Minibinder mutations against KhpA

The surface covered by the binder was a mostly helical face of KhpA, an RNA-binding protein from Acidimicrobiia. It combined aliphatic side chains and a tyrosine with polar and charged residues, some on adjoining loops.

Target sequence: MSDAETTDPVVDEVVEDDAAAEGGEPAANAKSVLEYLVKQVVDDPEAVSVSTSEGRRGGIQLDVRVGEGDMGRVIGKRGRIAQSIRTVVRAAAVKDDTTVDIEFVD

Starting binder, a helical minibinder of 77 residues: EERAFREILEFVLRMLEESDGPEGKRIRRALMDIFRNFAGNKELYRAVVDFLKALLEEFGVSPDALEEFERFIESLQ

Backbone model:
Amino acid sequence: MSDAETTDPVVDEVVEDDAAAEGGEPAANAKSVLEYLVKQVVDDPEAVSVSTSEGRRGGIQLDVRVGEGDMGRVIGKRGRIAQSIRTVVRAAAVKDDTTVDIEFVD
Amino acid sequence: EERAFREILEFVLRMLEESDGPEGKRIRRALMDIFRNFAGNKELYRAVVDFLKALLEEFGVSPDALEEFERFIESLQ
């Protein structure tokens, strides 16, 4: 009479939930670059602000606001400056391991 | 790599000094901060070159200076 009940120890995967990255904003580099580039283009850098919000696919959305009359400068002829800004900021976001979307808010 | 980056910076700063003192100073600060983060990133390099071209055109840098900038960039590739 042998009763061999096989008992497999379940390896309990302990998720080390080492507290959230307090020092790291998910898109800090991209936000800094975006704000910096816009301030170089406008007439009133003090009116420039960038706010962060939740993006569509879990990424980050950056909303840019500028002073009155400055939106045309940020967009540029045929949208060239805005497109260039988006490209630089998205490239900078790769280093943050983040996907960003930029919105120029009237 | 580091040498090429420094040569780009010096070339752009020289062009901006010749075109306009106050505007050149603002653009110079922008470039120095951006270039510090460029080492080894080809996508960022191209994006910044495109941004610099658009910025120079928007602020009225001469067509000759823009052409010289483009030739300089091509010589680094």
């Amino acid at each position: 009479m042998s009763d061999a009940e096989t008992t497999d120890p379940v390896v309990d995967e302990v998720v080390e939930d080492d507290a959230a990255a307090e020092g790291g904003e998910p898109a800090a580099n991209a936000k800094s670059v975006l704000e910096y580039l816009v301030k170089q283009v406008v007439d009133d850098p003090e009116a420039v602000s960038v706010s962060t919000s939740e993006g569509r696919r879990g990424g980050i959305q950056l909303d840019v606001r500028v002073g009155e009359g400055d939106m045309g400068r940020v967009i540029g002829k045929r949208g060239r400056i805005a497109q260039s800004i988006r490209t630089v900021v998205r490239a900078a976001a790769v280093k943050d391991d983040t996907t960003v979307d930029i919105e120029f808010v009237d | 790599e580091e040498r090429a980056f420094r040569e780009i910076l010096e070339f752009v700063l020289r062009m901006l000094e010749e075109s306009d003192g106050p505007e050149g100073k603002r653009i110079r600060r922008a470039l120095m901060d951006i270039f510090r983060n460029f080492a080894g990133n080809k996508e960022l390099y191209r994006a910044v070159v495109d941004f610099l071209k658009a910025l120079l055109e928007e602020f009225g840098v001469s067509p000759d200076a823009l052409e010289e900038f483009e030739r300089f960039i091509e010589s680094l590739q």

All structures and binding changes were computational predictions, not measurements. Each design was made from the incumbent, the best design up to that point, and compared with it. Mutations always refer to the binder.

The first design carried p.Leu31Arg/p.Glu57Lys, in helices 2 and 3. The starting binder could not be placed reliably on the target, so neither original residue had known partners. With this pair, affinity was predicted to fall. The placement stayed uncertain, and the loss could not be assigned to either mutation.

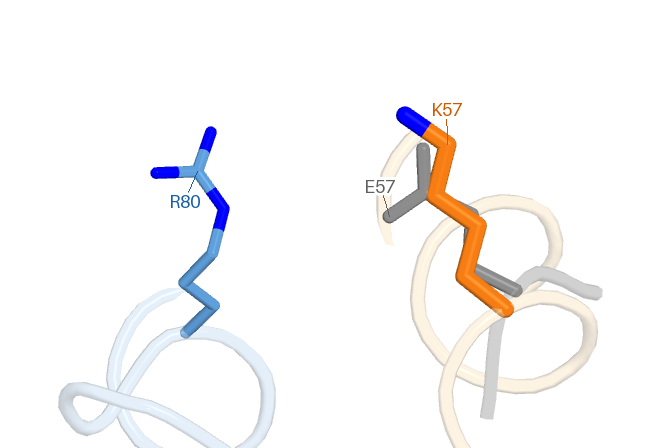
The p.Glu57Lys site near target Arg80, with the old side chain in gray, the new one in orange and target residues in blue. Each close-up shows one of several predicted models, with close polar atoms joined by dashes; a bond that most other predictions lack is treated as absent in the text.

Mutation p.Ala54Lys replaced a small helix 3 residue, also without assignable contacts, with a long, positive one. The substitution reduced predicted affinity. No dependable binding geometry emerged to explain why.

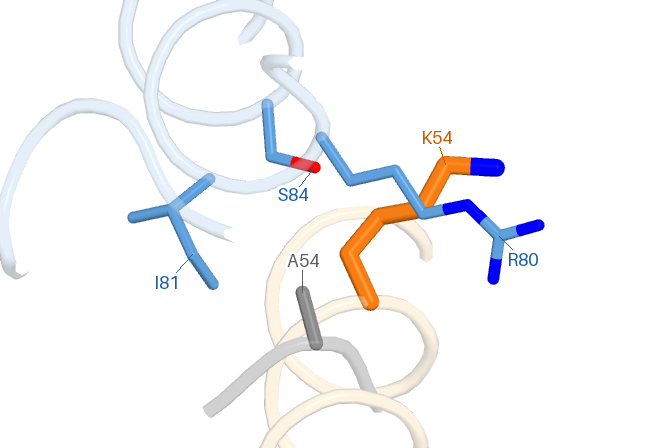
The p.Ala54Lys site with target Arg80, Ile81 and Ser84.

Mutation p.Phe59Pro changed a late helix 3 residue whose partners were unknown. Carrying it, the binder was predicted to be weaker than the incumbent. Its position remained unresolved, though proline lacks the amide hydrogen that helices rely on and may have disturbed the fold.

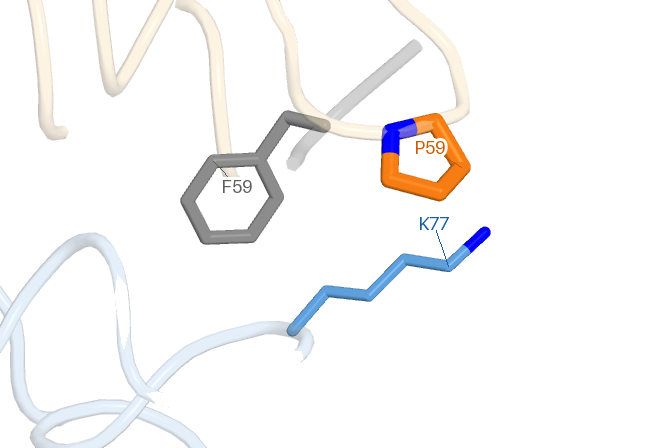
The p.Phe59Pro site with target Lys77, the old binder overlaid on the new pose.

Mutation p.Glu58Met removed the neighboring negative charge, again with no established contacts. After this change, the binder showed a computed loss in affinity. The model still could not settle on an interface, leaving the cause open.

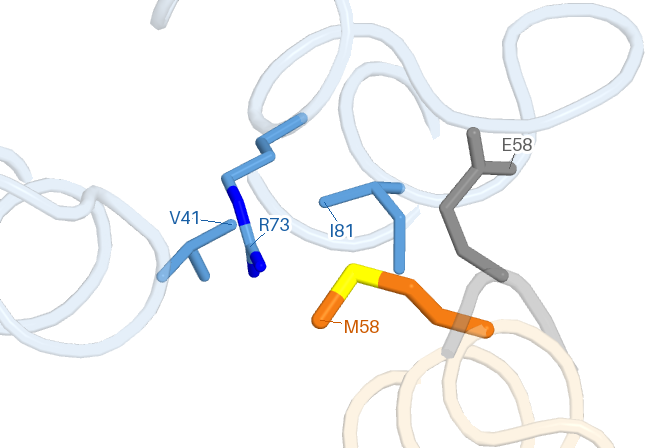
The p.Glu58Met site with target Val41, Arg73 and Ile81, the old binder overlaid on the new pose.

The pair p.Arg26Tyr/p.Asp33Trp put aromatic rings in place of charged helix 2 residues whose partners were undetermined. The computed outcome was negative for binding. Neither ring could be located reliably against the target, and the starting binder remained the incumbent.

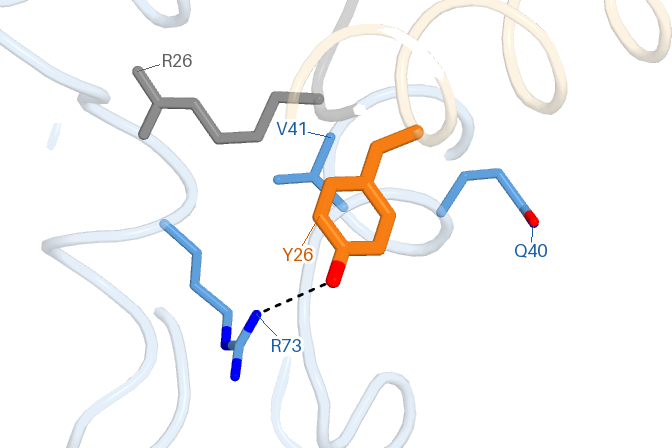
The p.Arg26Tyr site with target Gln40, Val41 and Arg73, the old binder overlaid on the new pose.

The pair p.Ala47Pro/p.Glu58Asp altered opposite ends of helix 3, where contacts were likewise undefined. With both, affinity was predicted to rise, and this design became the incumbent. A credible interface appeared, with Pro47 against target Thr87 and Val88, and Asp58 against target Ile81. Proline is often tolerated near the start of a helix and may have offered a compact nonpolar surface, while aspartate kept the charge on a shorter side chain. Their separate contributions were unknown.

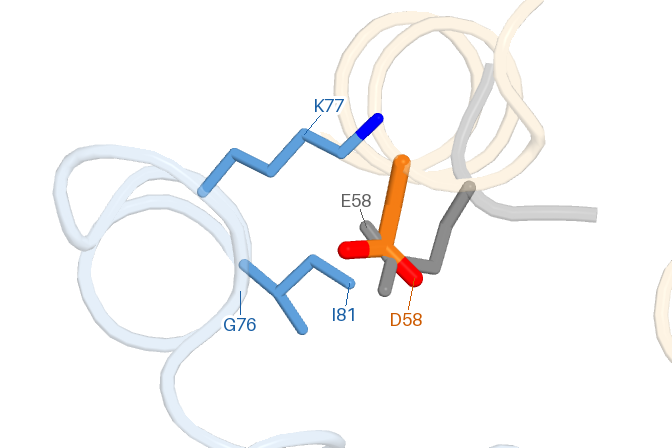
The p.Glu58Asp site with target Gly76, Lys77 and Ile81.

Mutation p.Ala30Ile enlarged a helix 2 residue that rested against target Gln40. The substitution greatly enhanced predicted affinity and was carried forward. Ile30 had the same partner, so its branched side chain probably covered the glutamine more fully than a methyl group could.

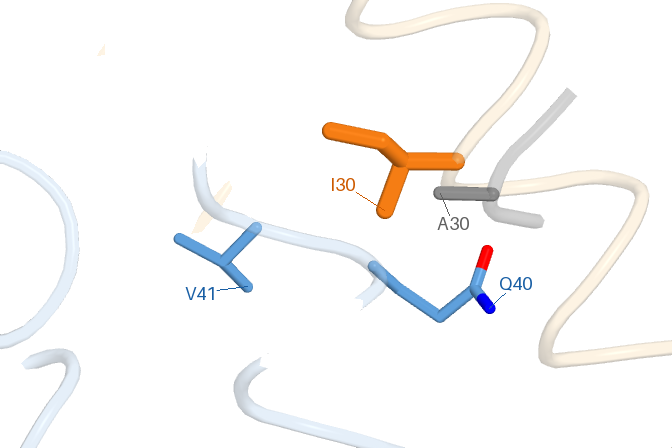
The p.Ala30Ile site with target Gln40 and Val41.

The pair p.Asp33Asn/p.Ile34Val followed in helix 2. Asp33 had a backbone hydrogen bond to target Tyr36, and Ile34 lay against target Leu37 and Gln40. Carrying both, the binder was predicted to be stronger and became the incumbent. Asn33 kept the backbone bond and added a hydrogen bond to Gln40, while Val34 retained the isoleucine's partners. An amide can both donate and accept hydrogen bonds, which may have suited the glutamine, but the smaller valine could also have helped.

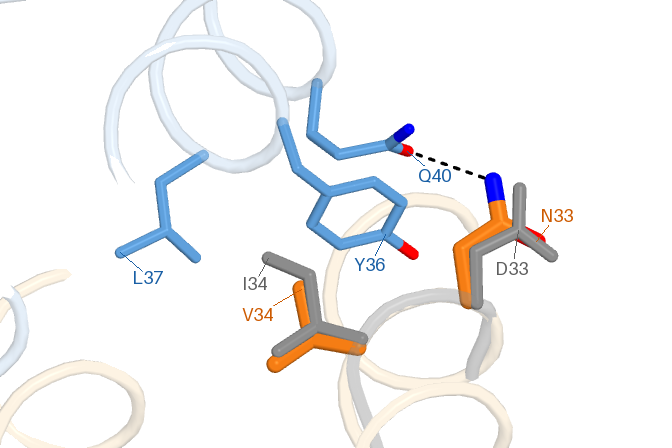
The p.Asp33Asn/p.Ile34Val sites with target Tyr36, Leu37 and Gln40.

Mutation p.Asn37Glu changed a helix 2 residue that leaned on target Tyr36. Afterward the binder showed a predicted gain in affinity, and the mutation was kept. Glu37 met the same tyrosine without forming a salt bridge. Its extra methylene may have fitted the ring better, although the contacts did not establish this.

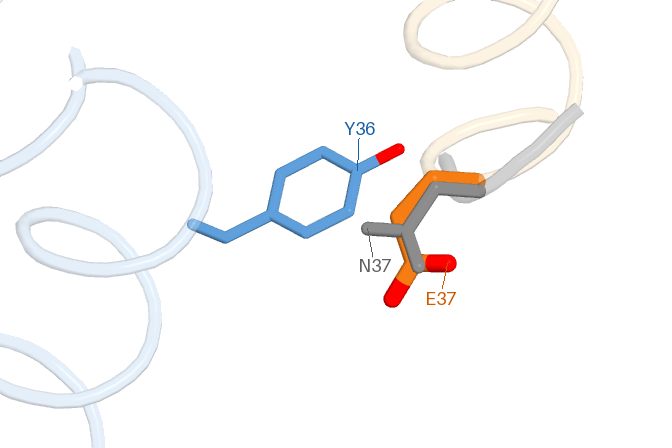
The p.Asn37Glu site with target Tyr36.

The pair p.Glu57Gln/p.Leu66Val involved helices 3 and 4. Glu57 formed a salt bridge with target Arg80, while Leu66 had no consistent contact with the target. The computed outcome was roughly flat for binding, and the incumbent stayed. Gln57 lay against Arg80 and hydrogen-bonded to it, binder Ala54 also reached that arginine, and Val66 remained off the interface. Either both mutations mattered little or their effects canceled.

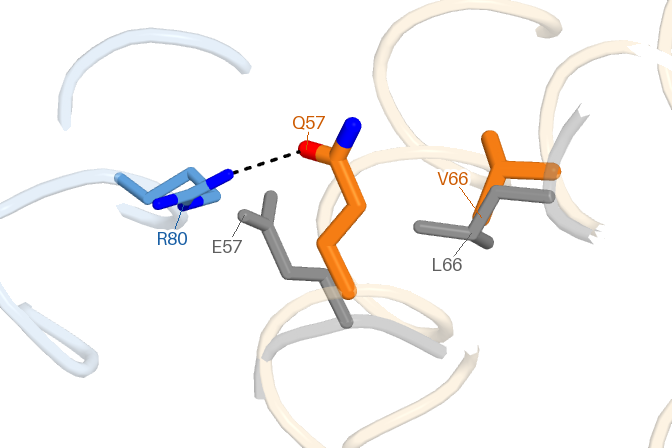
The p.Glu57Gln/p.Leu66Val design with target Arg80.

Mutation p.Glu57Gln was then made alone, neutralizing the residue that paired with target Arg80. With it, affinity was predicted to fall. Gln57 again touched and hydrogen-bonded to Arg80, which gained a contact with binder Ala54 and a salt bridge with binder Asp58. These apparently did not replace the original charge pair. By comparison, p.Leu66Val may have offset the cost in the previous design, by a route the contacts did not reveal.

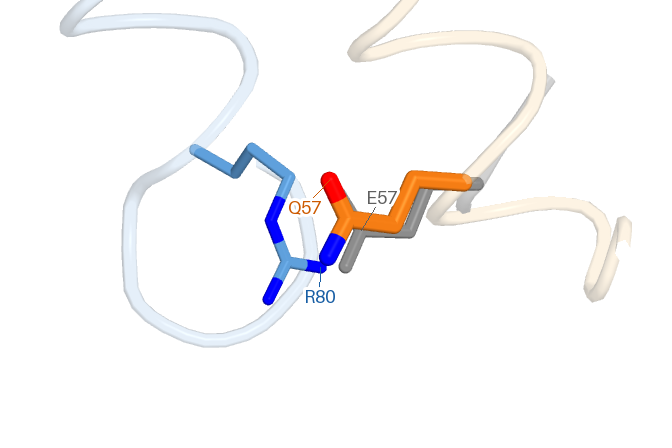
The p.Glu57Gln site with target Arg80.

Mutation p.Phe59Tyr added a hydroxyl to a helix 3 ring that made no lasting contact with the target. The substitution reduced predicted affinity. Tyr59 also stayed clear of the target. Since proline had fared poorly here too, phenylalanine may have been supporting the binder's own fold.

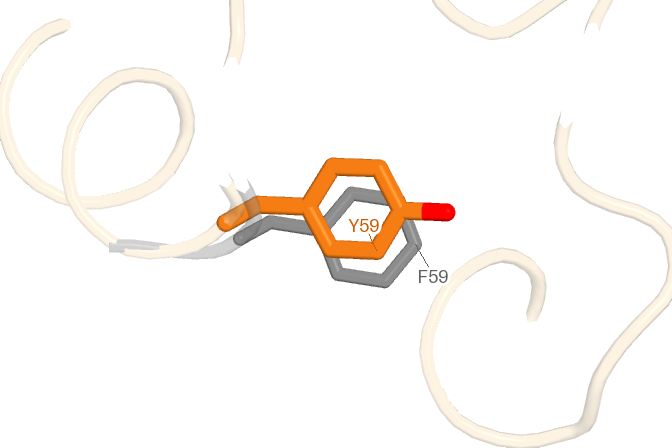
The p.Phe59Tyr site, with no target residue near enough to draw.

The pair p.Glu1Ser/p.Glu57Gln changed the N-terminal residue, which had no regular target partner, and the glutamate bridging to target Arg80. Carrying both, the binder was predicted to be weaker than the incumbent. Ser1 remained uninvolved, and Gln57 touched Arg80 without a hydrogen bond. Binder Ala54 again met Arg80, and Asp58 bridged to it. The change at position 57 could have accounted for the loss by itself.

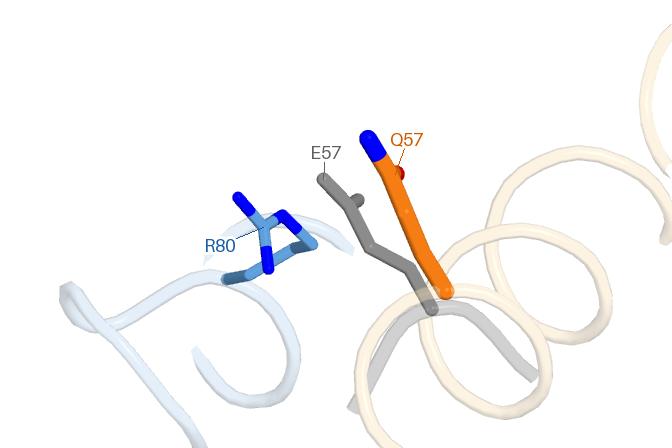
The p.Glu57Gln site in the p.Glu1Ser/p.Glu57Gln design, with target Arg80.

Mutation p.Ile27Ala shortened a helix 2 side chain that had no persistent target contact. After it, the binder showed a large predicted loss in affinity. Ala27 did not engage the target either, and the only added contact was between binder Ala54 and target Arg80. The interface did not explain so large a drop; the isoleucine may have filled the binder's core and held its helices in position.

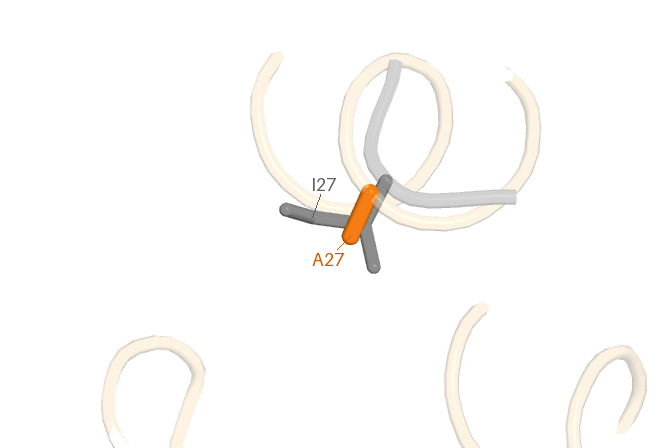
The p.Ile27Ala site, with no target residue within drawing range.

The pair p.Glu57Gln/p.Phe59Tyr combined changes to the partner of target Arg80 and the nearby ring that lay off the interface. The computed outcome was negative for binding. Gln57 rested against Arg80, as did binder Ala54, and Asp58 formed a salt bridge with it, while Tyr59 found no target partner. Each mutation had been unfavorable alone, so both plausibly contributed.

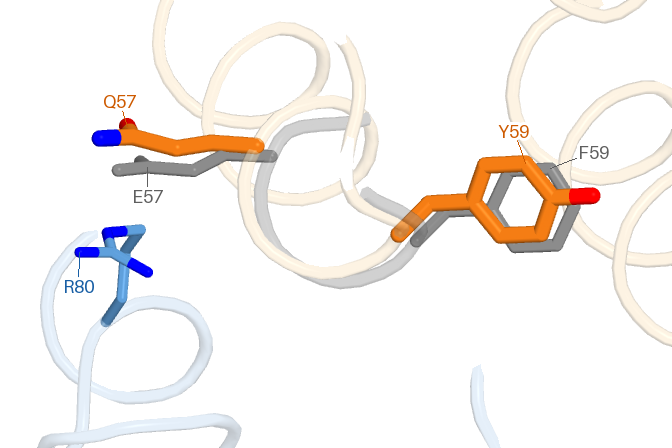
The p.Glu57Gln/p.Phe59Tyr sites with target Arg80.

The pair p.Arg29Tyr/p.Asp50Asn removed charges from helices 2 and 3. Arg29 only grazed target Gln40, and Asp50 only grazed target Ser84. With both mutations, affinity was predicted to hold about steady, so the incumbent was retained. Tyr29 had no consistent contact, and Asn50 still just brushed Ser84. Both positions were probably too peripheral to matter much, though opposing effects could not be excluded.

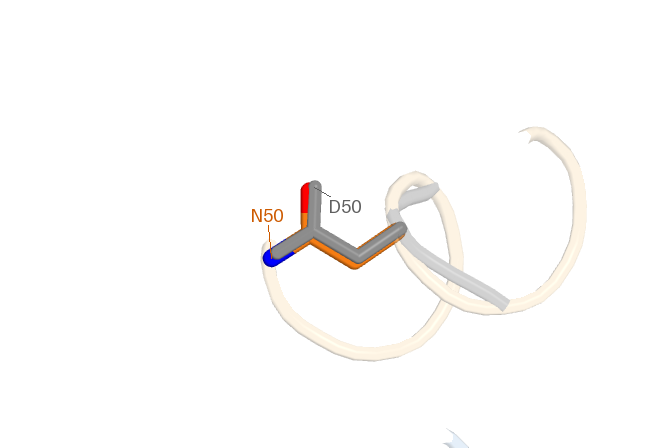
The p.Asp50Asn site, with no target residue close enough to show.

Mutation p.Val48Ile added a carbon to a helix 3 residue that sat against target Val88. The substitution lowered predicted affinity. Ile48 kept that partner and gained no other, suggesting that valine already filled the available space.

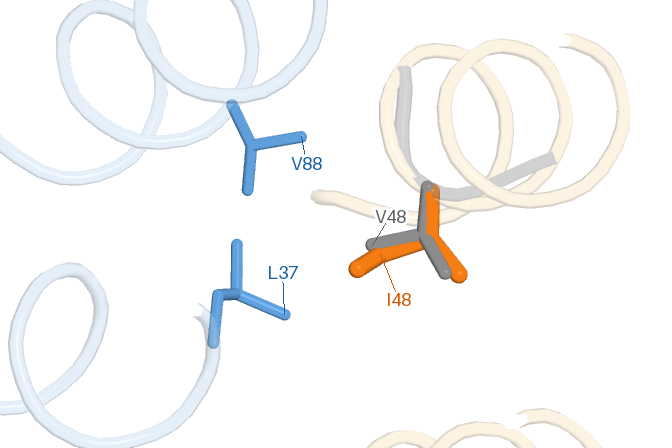
The p.Val48Ile site with target Leu37 and Val88.

The best design overall carried p.Ala30Ile/p.Asp33Asn/p.Ile34Val/p.Asn37Glu/p.Ala47Pro/p.Glu58Asp. It was predicted to bind far better than the starting binder, through a confidently modeled interface.

Final sequence: EERAFREILEFVLRMLEESDGPEGKRIRRILMNVFREFAGNKELYRPVVDFLKALLEDFGVSPDALEEFERFIESLQ

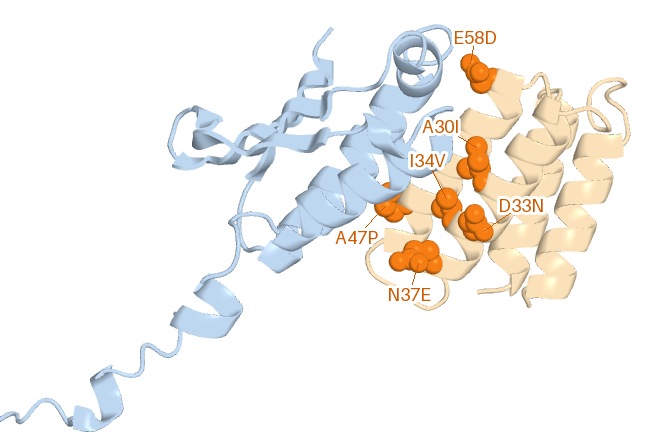
The final complex, with the target in pale blue, the binder in pale orange and side chains that differ from the start as orange spheres.

The predictions favored a nonpolar center presented by binder helices 2 and 3. Binder Phe51 covered target Leu37, Val41, Ser84 and Ile85; Phe38 met target Val33 and Tyr36; Leu44 met target Ala91 and Ala92; and Leu55 met target Ile81, though none of these binder positions was varied. Compact residues suited binder positions 47 and 48, near target Val88, and position 54, beside target Ile81. Around target Tyr36, Leu37 and Gln40, the preferred binder residues were a bulky aliphatic at 30, an amide at 33 paired with valine at 34, and glutamate at 37.

At the rim, the predictions favored acidic residues facing the target's basic ones: binder Glu57 paired with Arg80, Glu23 paired with Arg73, and Asp58 hydrogen-bonded with Lys77. Binder Arg26 bridged to target Asp43 and bonded to the backbone of target Val41, despite lying near the like-charged Arg73. The changes to avoid, by these predictions, were neutralizing binder Glu57, enlarging Val48, placing lysine at 54 or methionine at 58, and disturbing Phe59 or especially Ile27, both of which mattered without directly engaging the target.